Antibody mutations at the surface of an FeS cluster biogenesis domain-containing protein

The antibody Fv covered two neighbouring features of this FeS cluster biogenesis domain-containing protein: a helix face with acidic and hydrophobic side chains, and an aromatic loop between two strands. All structures and binding effects described here were computed, not measured.

Target sequence: MIADNIIIMMCITDEATGIIQEMQKEMTPDLYLTLFSGGVGCGAPVIKLEMKPALEDDIIENISGFEIRIRPAIMKFLPDAEILVEDTFWGKKLKVKTVYGCR

Starting design: VH: QVQLLQSGAELVRPGSSVKISCKASGYTSALSNTHWVKQRPGQGLEWIGQIENLFGTAHYNGNFRDKATLTADKSSSTAYMHLSSLTSEDSAVYFCARTFFLPKPTLYWGQGTLVTVSA VL: DIQMTQSPASLSVSVGETVTITCRASENIDDELIWYQQKQGKSPQLLVYAADILADGVPSRFSGSGSGTQYSLKINSLQSEDFGSYYCQHYYTYPYTFGAGTKLEIK

A model of the two together, with the target as the first chain:
Amino acid sequence: MIADNIIIMMCITDEATGIIQEMQKEMTPDLYLTLFSGGVGCGAPVIKLEMKPALEDDIIENISGFEIRIRPAIMKFLPDAEILVEDTFWGKKLKVKTVYGCR
Amino acid sequence: QVQLLQSGAELVRPGSSVKISCKASGYTSALSNTHWVKQRPGQGLEWIGQIENLFGTAHYNGNFRDKATLTADKSSSTAYMHLSSLTSEDSAVYFCARTFFLPKPTLYWGQGTLVTVSA
Amino acid sequence: DIQMTQSPASLSVSVGETVTITCRASENIDDELIWYQQKQGKSPQLLVYAADILADGVPSRFSGSGSGTQYSLKINSLQSEDFGSYYCQHYYTYPYTFGAGTKLEIK
């Protein structure tokens, strides 16, 4: 269903949903799912999703049933972004794929 | 801080099977992987496979697909490796290793389990 | 499968010397390489990951370097506790293969 603004323009895969649910079980109550810049690559911020302390100017959105905080500076890079899982030797981690920067 | 305790040494006959356990204590997370490694006496390390502790999904080295079966029990933080149809070539020390991505890449080893297959 | 060619197979050196061990991958592994130290009768221990990041507690005399298919572990001012076997392992794609190892012996 296409009914919302920013939430509809971001996707979370089924596998990523499972990982997010596990992250929320294992983290302390003072940490929140947060979209933020992890650096710059190819002229755009590298967007990450991790459990982080809240900041006063965070934007709070509901994305696929999850309350997600967004650092305001990266809001413009989120349209058409996808939250997915990357398998690694170390474990599964969340990856945020945007239409900007290095793909 | 994390400790991995493997089950004790096994002395078994050809054609039998063995199940090795690897229990994690201390900080534990379902988001971790458990890897298994073989080392024959005086030889190097050989990657057997891994299991993703959260979903129980296993990935195998092709050389071990018909030999090893990996399982995990999240509630006890214990991973298992079942070795079947044992031969003298399976005599080795078997290690488990548990990897974590968060907060940063970290890897802990079990103490090893000696399996001896005696003809 | 990606093959890891590790050299030398063995090395006899004195305390205080500088040692370089190399690993060559049969294809690009994009810096996804680990170095382990294993002492006789013990489990391996993590030294370096991501080709050049030292694990916690590893002395600064160890360093990793390389890119693409060519990687090295360097031990400066070798200490008596550094003797043992060293292995590389890539973690780029399944299966995560090891090099054959380098045995570092006291001269």
């Amino acid at each position: 269903m296409i009914a919302d603004n920013i939430i509809i323009m971001m996707c979370i895969t089924d596998e990523a949903t499972g990982i997010i649910q596990e992250m929320q079980k294992e983290m302390t109550p003072d940490l929140y799912l947060t979209l933020f810049s992890g650096g710059v690559g190819c002229g755009a911020p590298v967007i990450k999703l991790e459990m982080k302390p809240a900041l006063e100017d965070d934007i709070i959105e509901n994305i696929s049933g999850f309350e997600i905080r967004i650092r305001p500076a990266i809001m413009k890079f989120l349209p058409d972004a996808e939250i997915l899982v990357e398998d690694t030797f170390w474990g599964k981690k969340l990856k945020v794929k945007t239409v900007y920067g290095c793909r | 801080q994390v400790q991995l305790l493997q089950s004790g040494a096994e002395l078994v006959r050809p054609g039998s099977s063995v199940k090795i356990s690897c229990k994690a204590s201390g900080y534990t997370s379902a988001l971790s992987n458990t890897h298994w490694v073989k080392q024959r006496p005086g030889q190097g390390l050989e990657w057997i496979g891994q299991i993703e502790n959260l979903f129980g999904t296993a990935h195998y080295n092709g050389n071990f697909r018909d030999k090893a079966t990996l399982t995990a029990d999240k509630s006890s933080s214990t991973a298992y490796m079942h070795l079947s149809s044992l031969t003298s070539e399976d005599s080795a020390v078997y290690f488990c290793a548990r990897t974590f991505f968060l907060p940063k890449p970290t890897l802990y080893w079990g103490q090893g389990t000696l399996v001896t297959v005696s003809a | 499968d990606i093959q890891m060619t590790q050299s030398p197979a063995s090395l006899s050196v004195s305390v205080g010397e500088t040692v370089t061990i190399t690993c060559r991958a049969s294809e690009n592994i994009d810096d996804e390489l680990i170095w382990y130290q294993q002492k006789q009768g013990k489990s391996p221990q993590l030294l370096v990951y991501a080709a050049d990041i030292l694990a916690d507690g590893v002395p600064s005399r160890f360093s990793g370097s390389g890119s693409g298919t060519q990687y090295s572990l360097k031990i400066n001012s070798l200490q008596s506790e550094d003797f043992g076997s060293y292995y590389c392992q890539h973690y780029y794609t399944y299966p995560y293969t090891f090099g054959a190892g380098t045995k570092l012996e006291i001269k």

Numbering is sequential along each chain and follows no antibody scheme. The heavy chain lay against the target helix from Glu15 to Glu26, while both chains surrounded the target loop at Phe89 and Trp90, flanked by Asp87 and Lys92.

1. Heavy-chain S29T/F100L/L107R changed a serine hydrogen-bonded to target Glu26, a phenylalanine grazing Trp90, and a leucine resting against Phe89 and Trp90. The variant was predicted to bind worse than the starting design and was dropped. It could not be placed reliably on the target. Arginine may have been awkward beside the aromatic rings, but no mutation was tested alone.

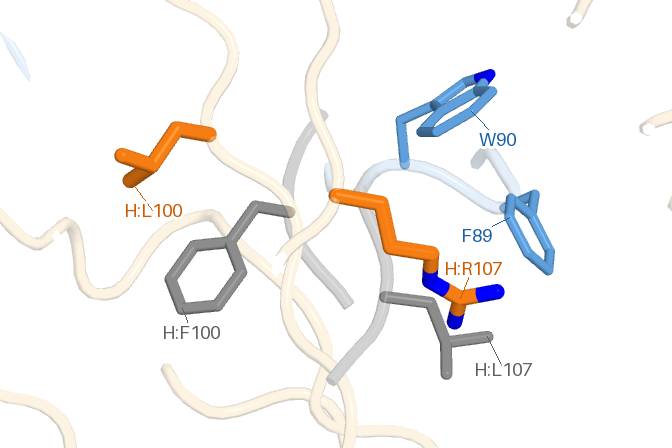
Heavy-chain L107R/F100L near target Phe89 and Trp90, with old side chains gray, new ones orange and target residues blue. In every panel, a dashed line is a polar contact in that particular model; the text counts only contacts that most of the models share.

2. Heavy-chain F55Y came with light-chain I34E. The phenylalanine had touched target Glu15, Ile19 and Lys92, and the isoleucine Phe89 and Trp90. The pair was predicted to be neutral and was not kept. Tyrosine retained only Lys92, while glutamate still lay against both rings. A new contact between heavy-chain Leu102 and target Met23 may have offset the lost helix packing.

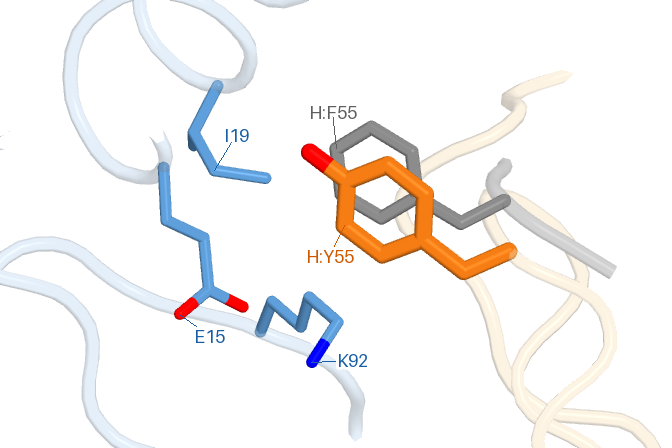
Heavy-chain F55Y with target Glu15, Ile19 and Lys92.

3. Heavy-chain T99K and light-chain Y96I replaced a threonine that touched target Phe89 and Trp90 and hydrogen-bonded to their backbone, and a tyrosine against Phe89. Predicted binding was far worse, so the starting design stayed. No dependable pose emerged. A long, charged lysine probably could not reproduce threonine's close fit, though losing the tyrosine ring may also have mattered.

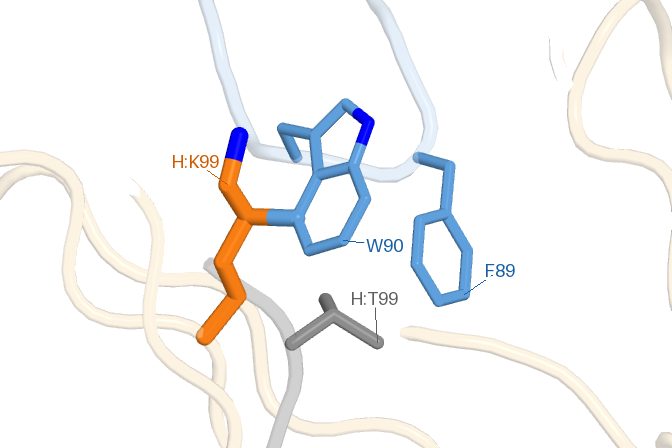
Heavy-chain T99K with target Phe89 and Trp90.

4. Heavy-chain E52Q/F55W was combined with light-chain Y49N. The glutamate had formed a salt bridge with target Lys92 while close to Asp87, the phenylalanine had touched Glu15, Ile19 and Lys92, and the tyrosine Trp90. The predicted effect was neutral, and nothing was carried forward. Glutamine hydrogen-bonded to Lys92, tryptophan kept only Lys92, and asparagine still reached Trp90. Less repulsion from Asp87 may have balanced the lost salt bridge.

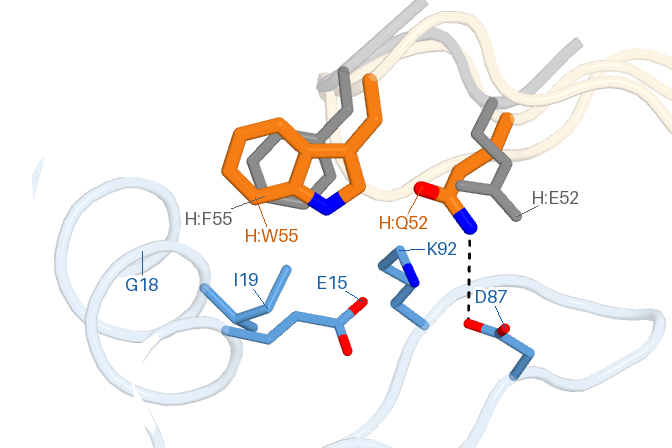
Heavy-chain F55W/E52Q with target Glu15, Ile19, Asp87 and Lys92.

5. Heavy-chain N33Y/E52D/P105I altered an asparagine hydrogen-bonded to the backbone of target Thr88 and Phe89, the glutamate paired with Lys92, and a proline against Trp90. This variant was also predicted to be neutral and was set aside. Tyrosine hydrogen-bonded to Asp87 and touched Gly91 and Lys92, perhaps compensating for the backbone bonds. Aspartate held the salt bridge without crowding Asp87, and isoleucine still met Trp90.

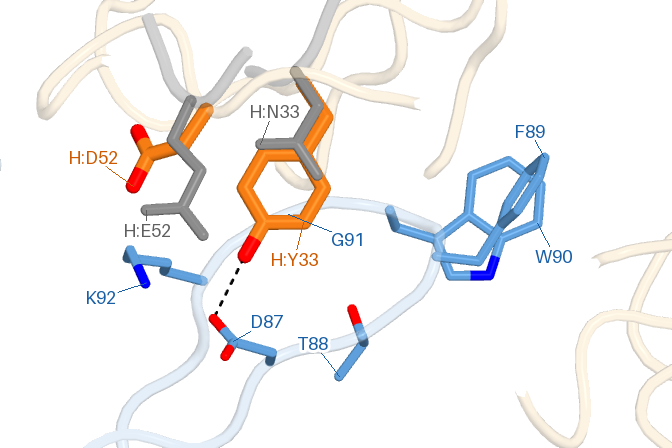
Heavy-chain N33Y/E52D with target residues Asp87 through Lys92.

6. Heavy-chain S29Y/S32T and light-chain Y49V changed the serine bonded to target Glu26, a serine skimming Trp90, and a tyrosine against Trp90. Binding was predicted to be about the same, leaving the starting design in place. The new tyrosine leaned on Glu26 without the hydrogen bond, threonine remained peripheral, and valine touched Trp90. Light-chain position 49 apparently did not need a ring.

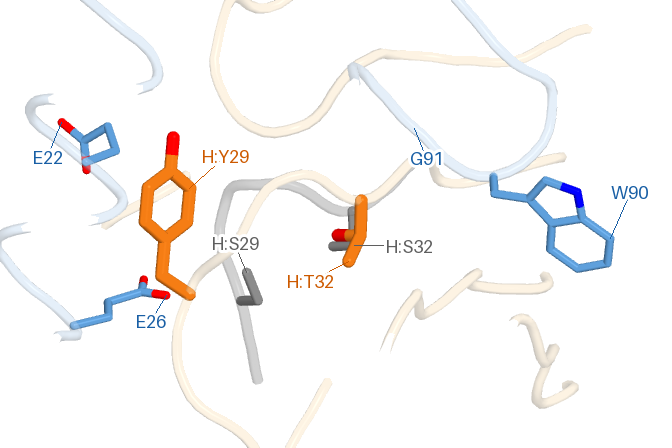
Heavy-chain S29Y/S32T with target Glu22, Glu26, Trp90 and Gly91.

7. Heavy-chain F100L/L102F replaced residues in faint contact with target Trp90 and Met27, respectively, and light-chain Y91K replaced a ring against Phe89 and Trp90. Together they were predicted to be neutral and were not adopted. The new phenylalanine reached target Met51. Lysine kept both aromatic contacts, plausibly through the hydrocarbon part of its side chain.

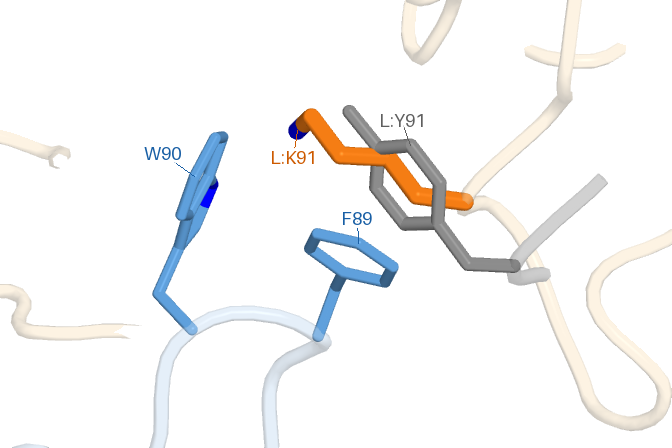
Light-chain Y91K with target Phe89 and Trp90.

8. Heavy-chain L54M/T99K/F101Y changed a leucine against target Glu22, the threonine bonded to the loop backbone, and a phenylalanine against Trp90 and Lys93. The variant was predicted to bind far worse and was discarded. Its placement was uncertain. T99K, shared with variant 3, was the likeliest cause, although it was never isolated.

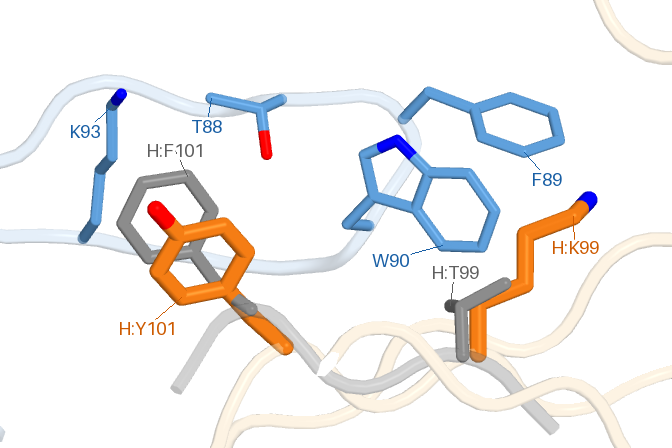
Heavy-chain T99K/F101Y with target Thr88, Phe89, Trp90 and Lys93.

9. Heavy-chain F101P replaced the ring against target Trp90 and Lys93, and light-chain Y94R a tyrosine with no lasting target contact. The pair was predicted to be beneficial and gave the best design so far. Proline sat against Trp90 and Gly91, and arginine formed a salt bridge with Asp87. The new charge pair was a plausible source of the gain, though proline may also have stiffened CDR-H3.

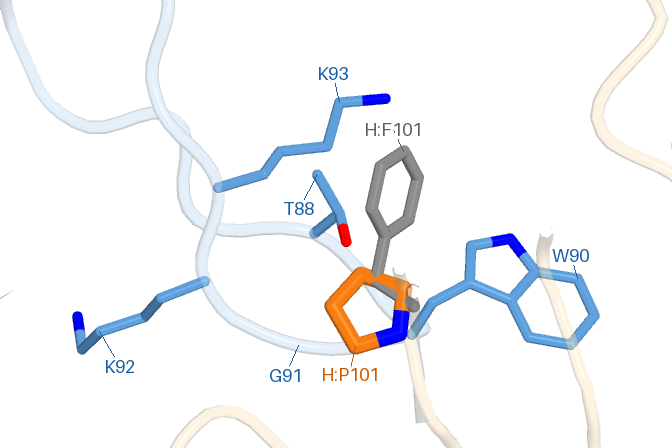
Heavy-chain F101P with target Trp90, Gly91 and Lys93.

10. Light-chain I34R/Y49R replaced the isoleucine against target Phe89 and Trp90 and the tyrosine against Trp90. Relative to variant 9, this was predicted to be deleterious and was dropped. Light-chain Arg34 still touched both rings, but Arg49 had no stable partner, and heavy-chain Asn33 lost its bonds to the target backbone. Two bulky positive side chains may have displaced the loop.

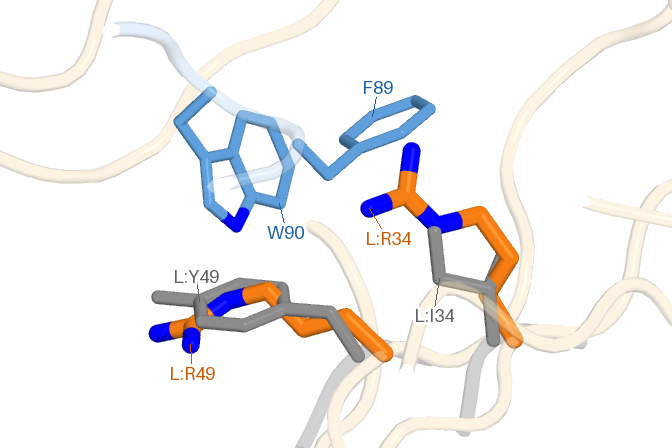
Light-chain I34R/Y49R with target Phe89 and Trp90.

11. Heavy-chain L31I/F100L/T106R changed a leucine that touched target Ile19 and shared a backbone hydrogen bond with Lys92, a phenylalanine now backbone-bonded to Trp90, and a threonine grazing Trp90. Predicted to bind better, the variant became the best design so far. Isoleucine gave up the Lys92 bond but spanned Ile19, Glu22 and Met23, while heavy-chain Ala30 and Phe55 gained helix contacts. Contacts at the other two mutated positions were unchanged, suggesting that the branched isoleucine helped by fitting the helix more closely.

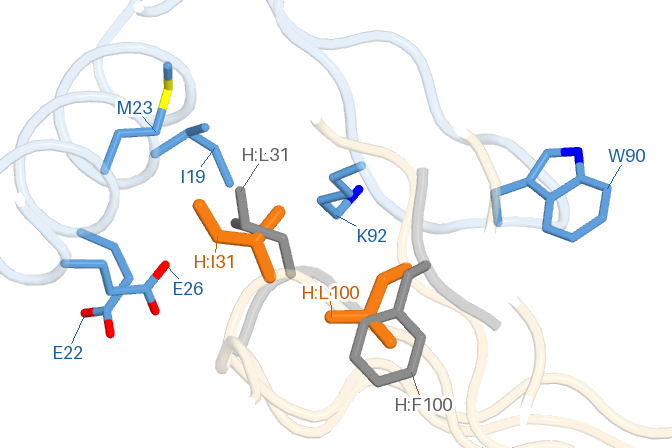
Heavy-chain L31I/F100L with target Ile19, Glu22, Met23, Trp90 and Lys92.

12. Heavy-chain I31Y/T99Y/P101Y replaced that helix-facing isoleucine, the threonine bonded to the loop backbone, and the proline against target Trp90, Gly91 and Lys93. The set was predicted to be strongly deleterious, and variant 11 stood. With no trustworthy pose, the cause remained open, but three large rings may have overfilled closely fitted sites.

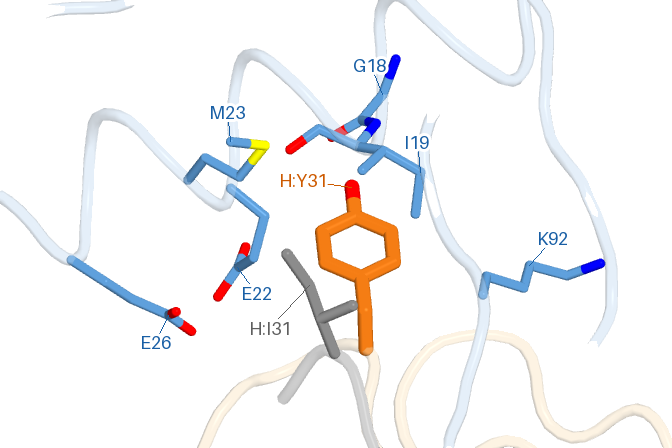
Heavy-chain I31Y, laid onto the earlier design's pose, with target Ile19, Glu22, Met23 and Glu26.

13. Heavy-chain F55L/R106K and light-chain Y91F changed the phenylalanine against target Glu15, Ile19 and Lys92, an arginine skimming Trp90, and the tyrosine against Phe89 and Trp90. Binding was predicted to be far worse, and none was retained. Leucine reached only Lys92, while the other replacements kept their contacts. Heavy-chain Ala30 and Leu100 lost backbone bonds, and Ile31 lost target Met23. Since other position 55 mutations shed the same helix contacts in neutral variants, these wider losses may have mattered more.

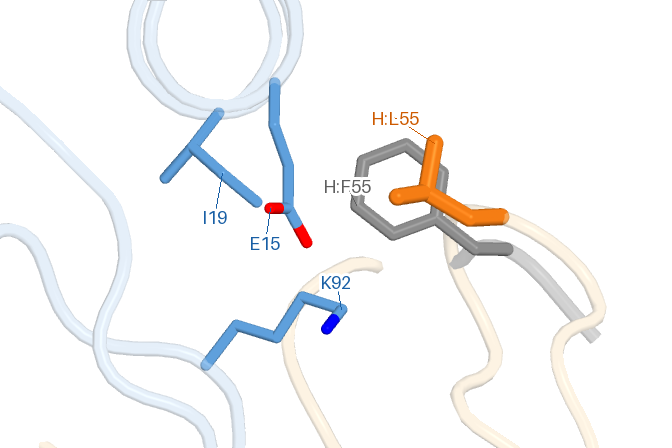
Heavy-chain F55L with target Glu15, Ile19 and Lys92.

14. Heavy-chain S29D and light-chain Y96H replaced the serine bonded to target Glu26 and the tyrosine against Phe89. The pair was predicted to be highly deleterious and was discarded. Histidine still touched Phe89, but aspartate made no consistent contact, heavy-chain Ala30 lost its bond to target Glu26, and heavy-chain Ile31 lost Glu22 and Met23. The acidic helix probably repelled the added negative charge.

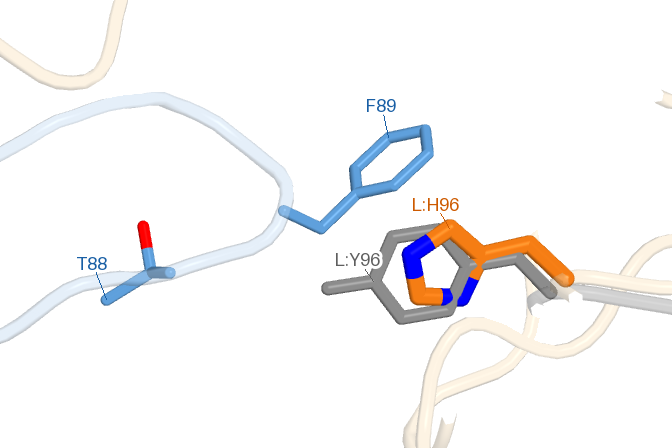
Light-chain Y96H with target Thr88 and Phe89.

15. Heavy-chain S29G/I31L/H35I altered the same serine, the isoleucine across the target helix, and a histidine that touched Phe89 and bonded to its backbone. This variant was predicted to bind far worse than variant 11, which remained the best design so far. Glycine only brushed Glu26, leucine returned to Ile19 and the Lys92 backbone, and the new isoleucine touched Phe89 without a hydrogen bond. The hold on both helix and loop appeared to loosen, despite a new bond from heavy-chain Gln50 to Phe89.

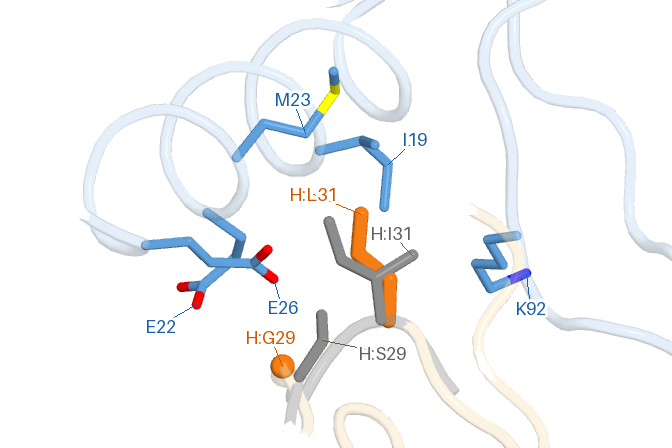
Heavy-chain I31L/S29G with target Ile19, Glu22, Met23, Glu26 and Lys92.

16. Heavy-chain E52D/L107Q and light-chain D31G changed the glutamate paired with target Lys92 near Asp87, the leucine against Phe89 and Trp90, and an aspartate without a regular target partner. The combination was predicted to be beneficial and was kept. The shorter heavy-chain Asp52 preserved the salt bridge without the close approach to Asp87. Glutamine only grazed the rings, glycine made no stable contact, and light-chain Gln89 now met target Phe89. Reduced repulsion may have helped, but E52D also appeared in neutral variant 5 and could not take sole credit.

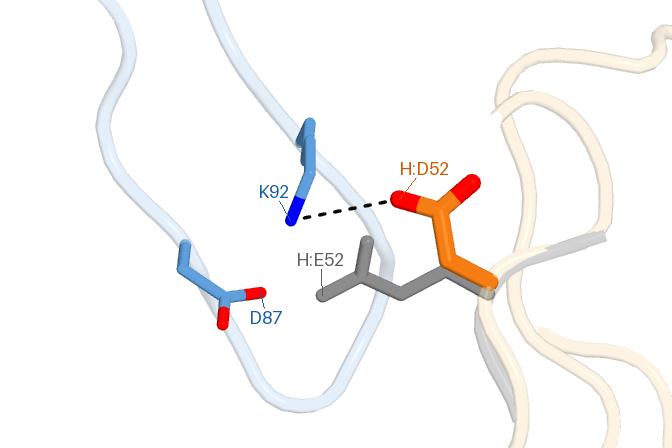
Heavy-chain E52D with target Asp87 and Lys92.

Variant 16 was the best overall, with a confidently modelled interface and far better predicted binding than the start. It carried heavy-chain L31I/E52D/F100L/F101P/T106R/L107Q and light-chain D31G/Y94R.

Final design: VH: QVQLLQSGAELVRPGSSVKISCKASGYTSAISNTHWVKQRPGQGLEWIGQIDNLFGTAHYNGNFRDKATLTADKSSSTAYMHLSSLTSEDSAVYFCARTLPLPKPRQYWGQGTLVTVSA VL: DIQMTQSPASLSVSVGETVTITCRASENIDGELIWYQQKQGKSPQLLVYAADILADGVPSRFSGSGSGTQYSLKINSLQSEDFGSYYCQHYYTRPYTFGAGTKLEIK

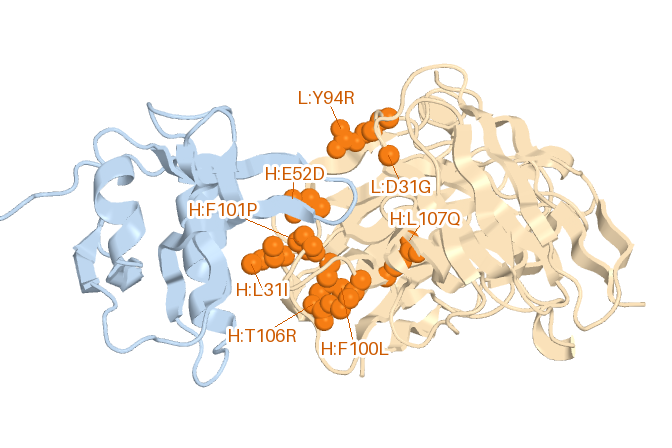
The final complex, with the target pale blue, the binder pale orange and side chains that differ from the start as orange spheres.

The predictions, all drawn from combined mutations, favored enclosing target Phe89 and Trp90 while hydrogen-bonding to the loop backbone. Compact polar heavy-chain Asn33, His35 and Thr99 supplied such bonds. Heavy-chain Pro101 and Pro105 and light-chain Ile34, Tyr49, Tyr91 and Tyr96 supplied nonpolar or aromatic walls, several of which tolerated substitution. Beside the loop, the favored charges were complementary: light-chain Arg94 for target Asp87 and a short acid at heavy-chain position 52 for Lys92. The helix was best served by heavy-chain Ser29 bonding to target Glu26, with hydrophobic heavy-chain Ile31, Leu54 and Phe55 alongside. The predictions argued against large side chains at heavy-chain position 99, an acid at heavy-chain position 29, paired arginines at light-chain positions 34 and 49, and combinations that loosened CDR-H1 from the helix.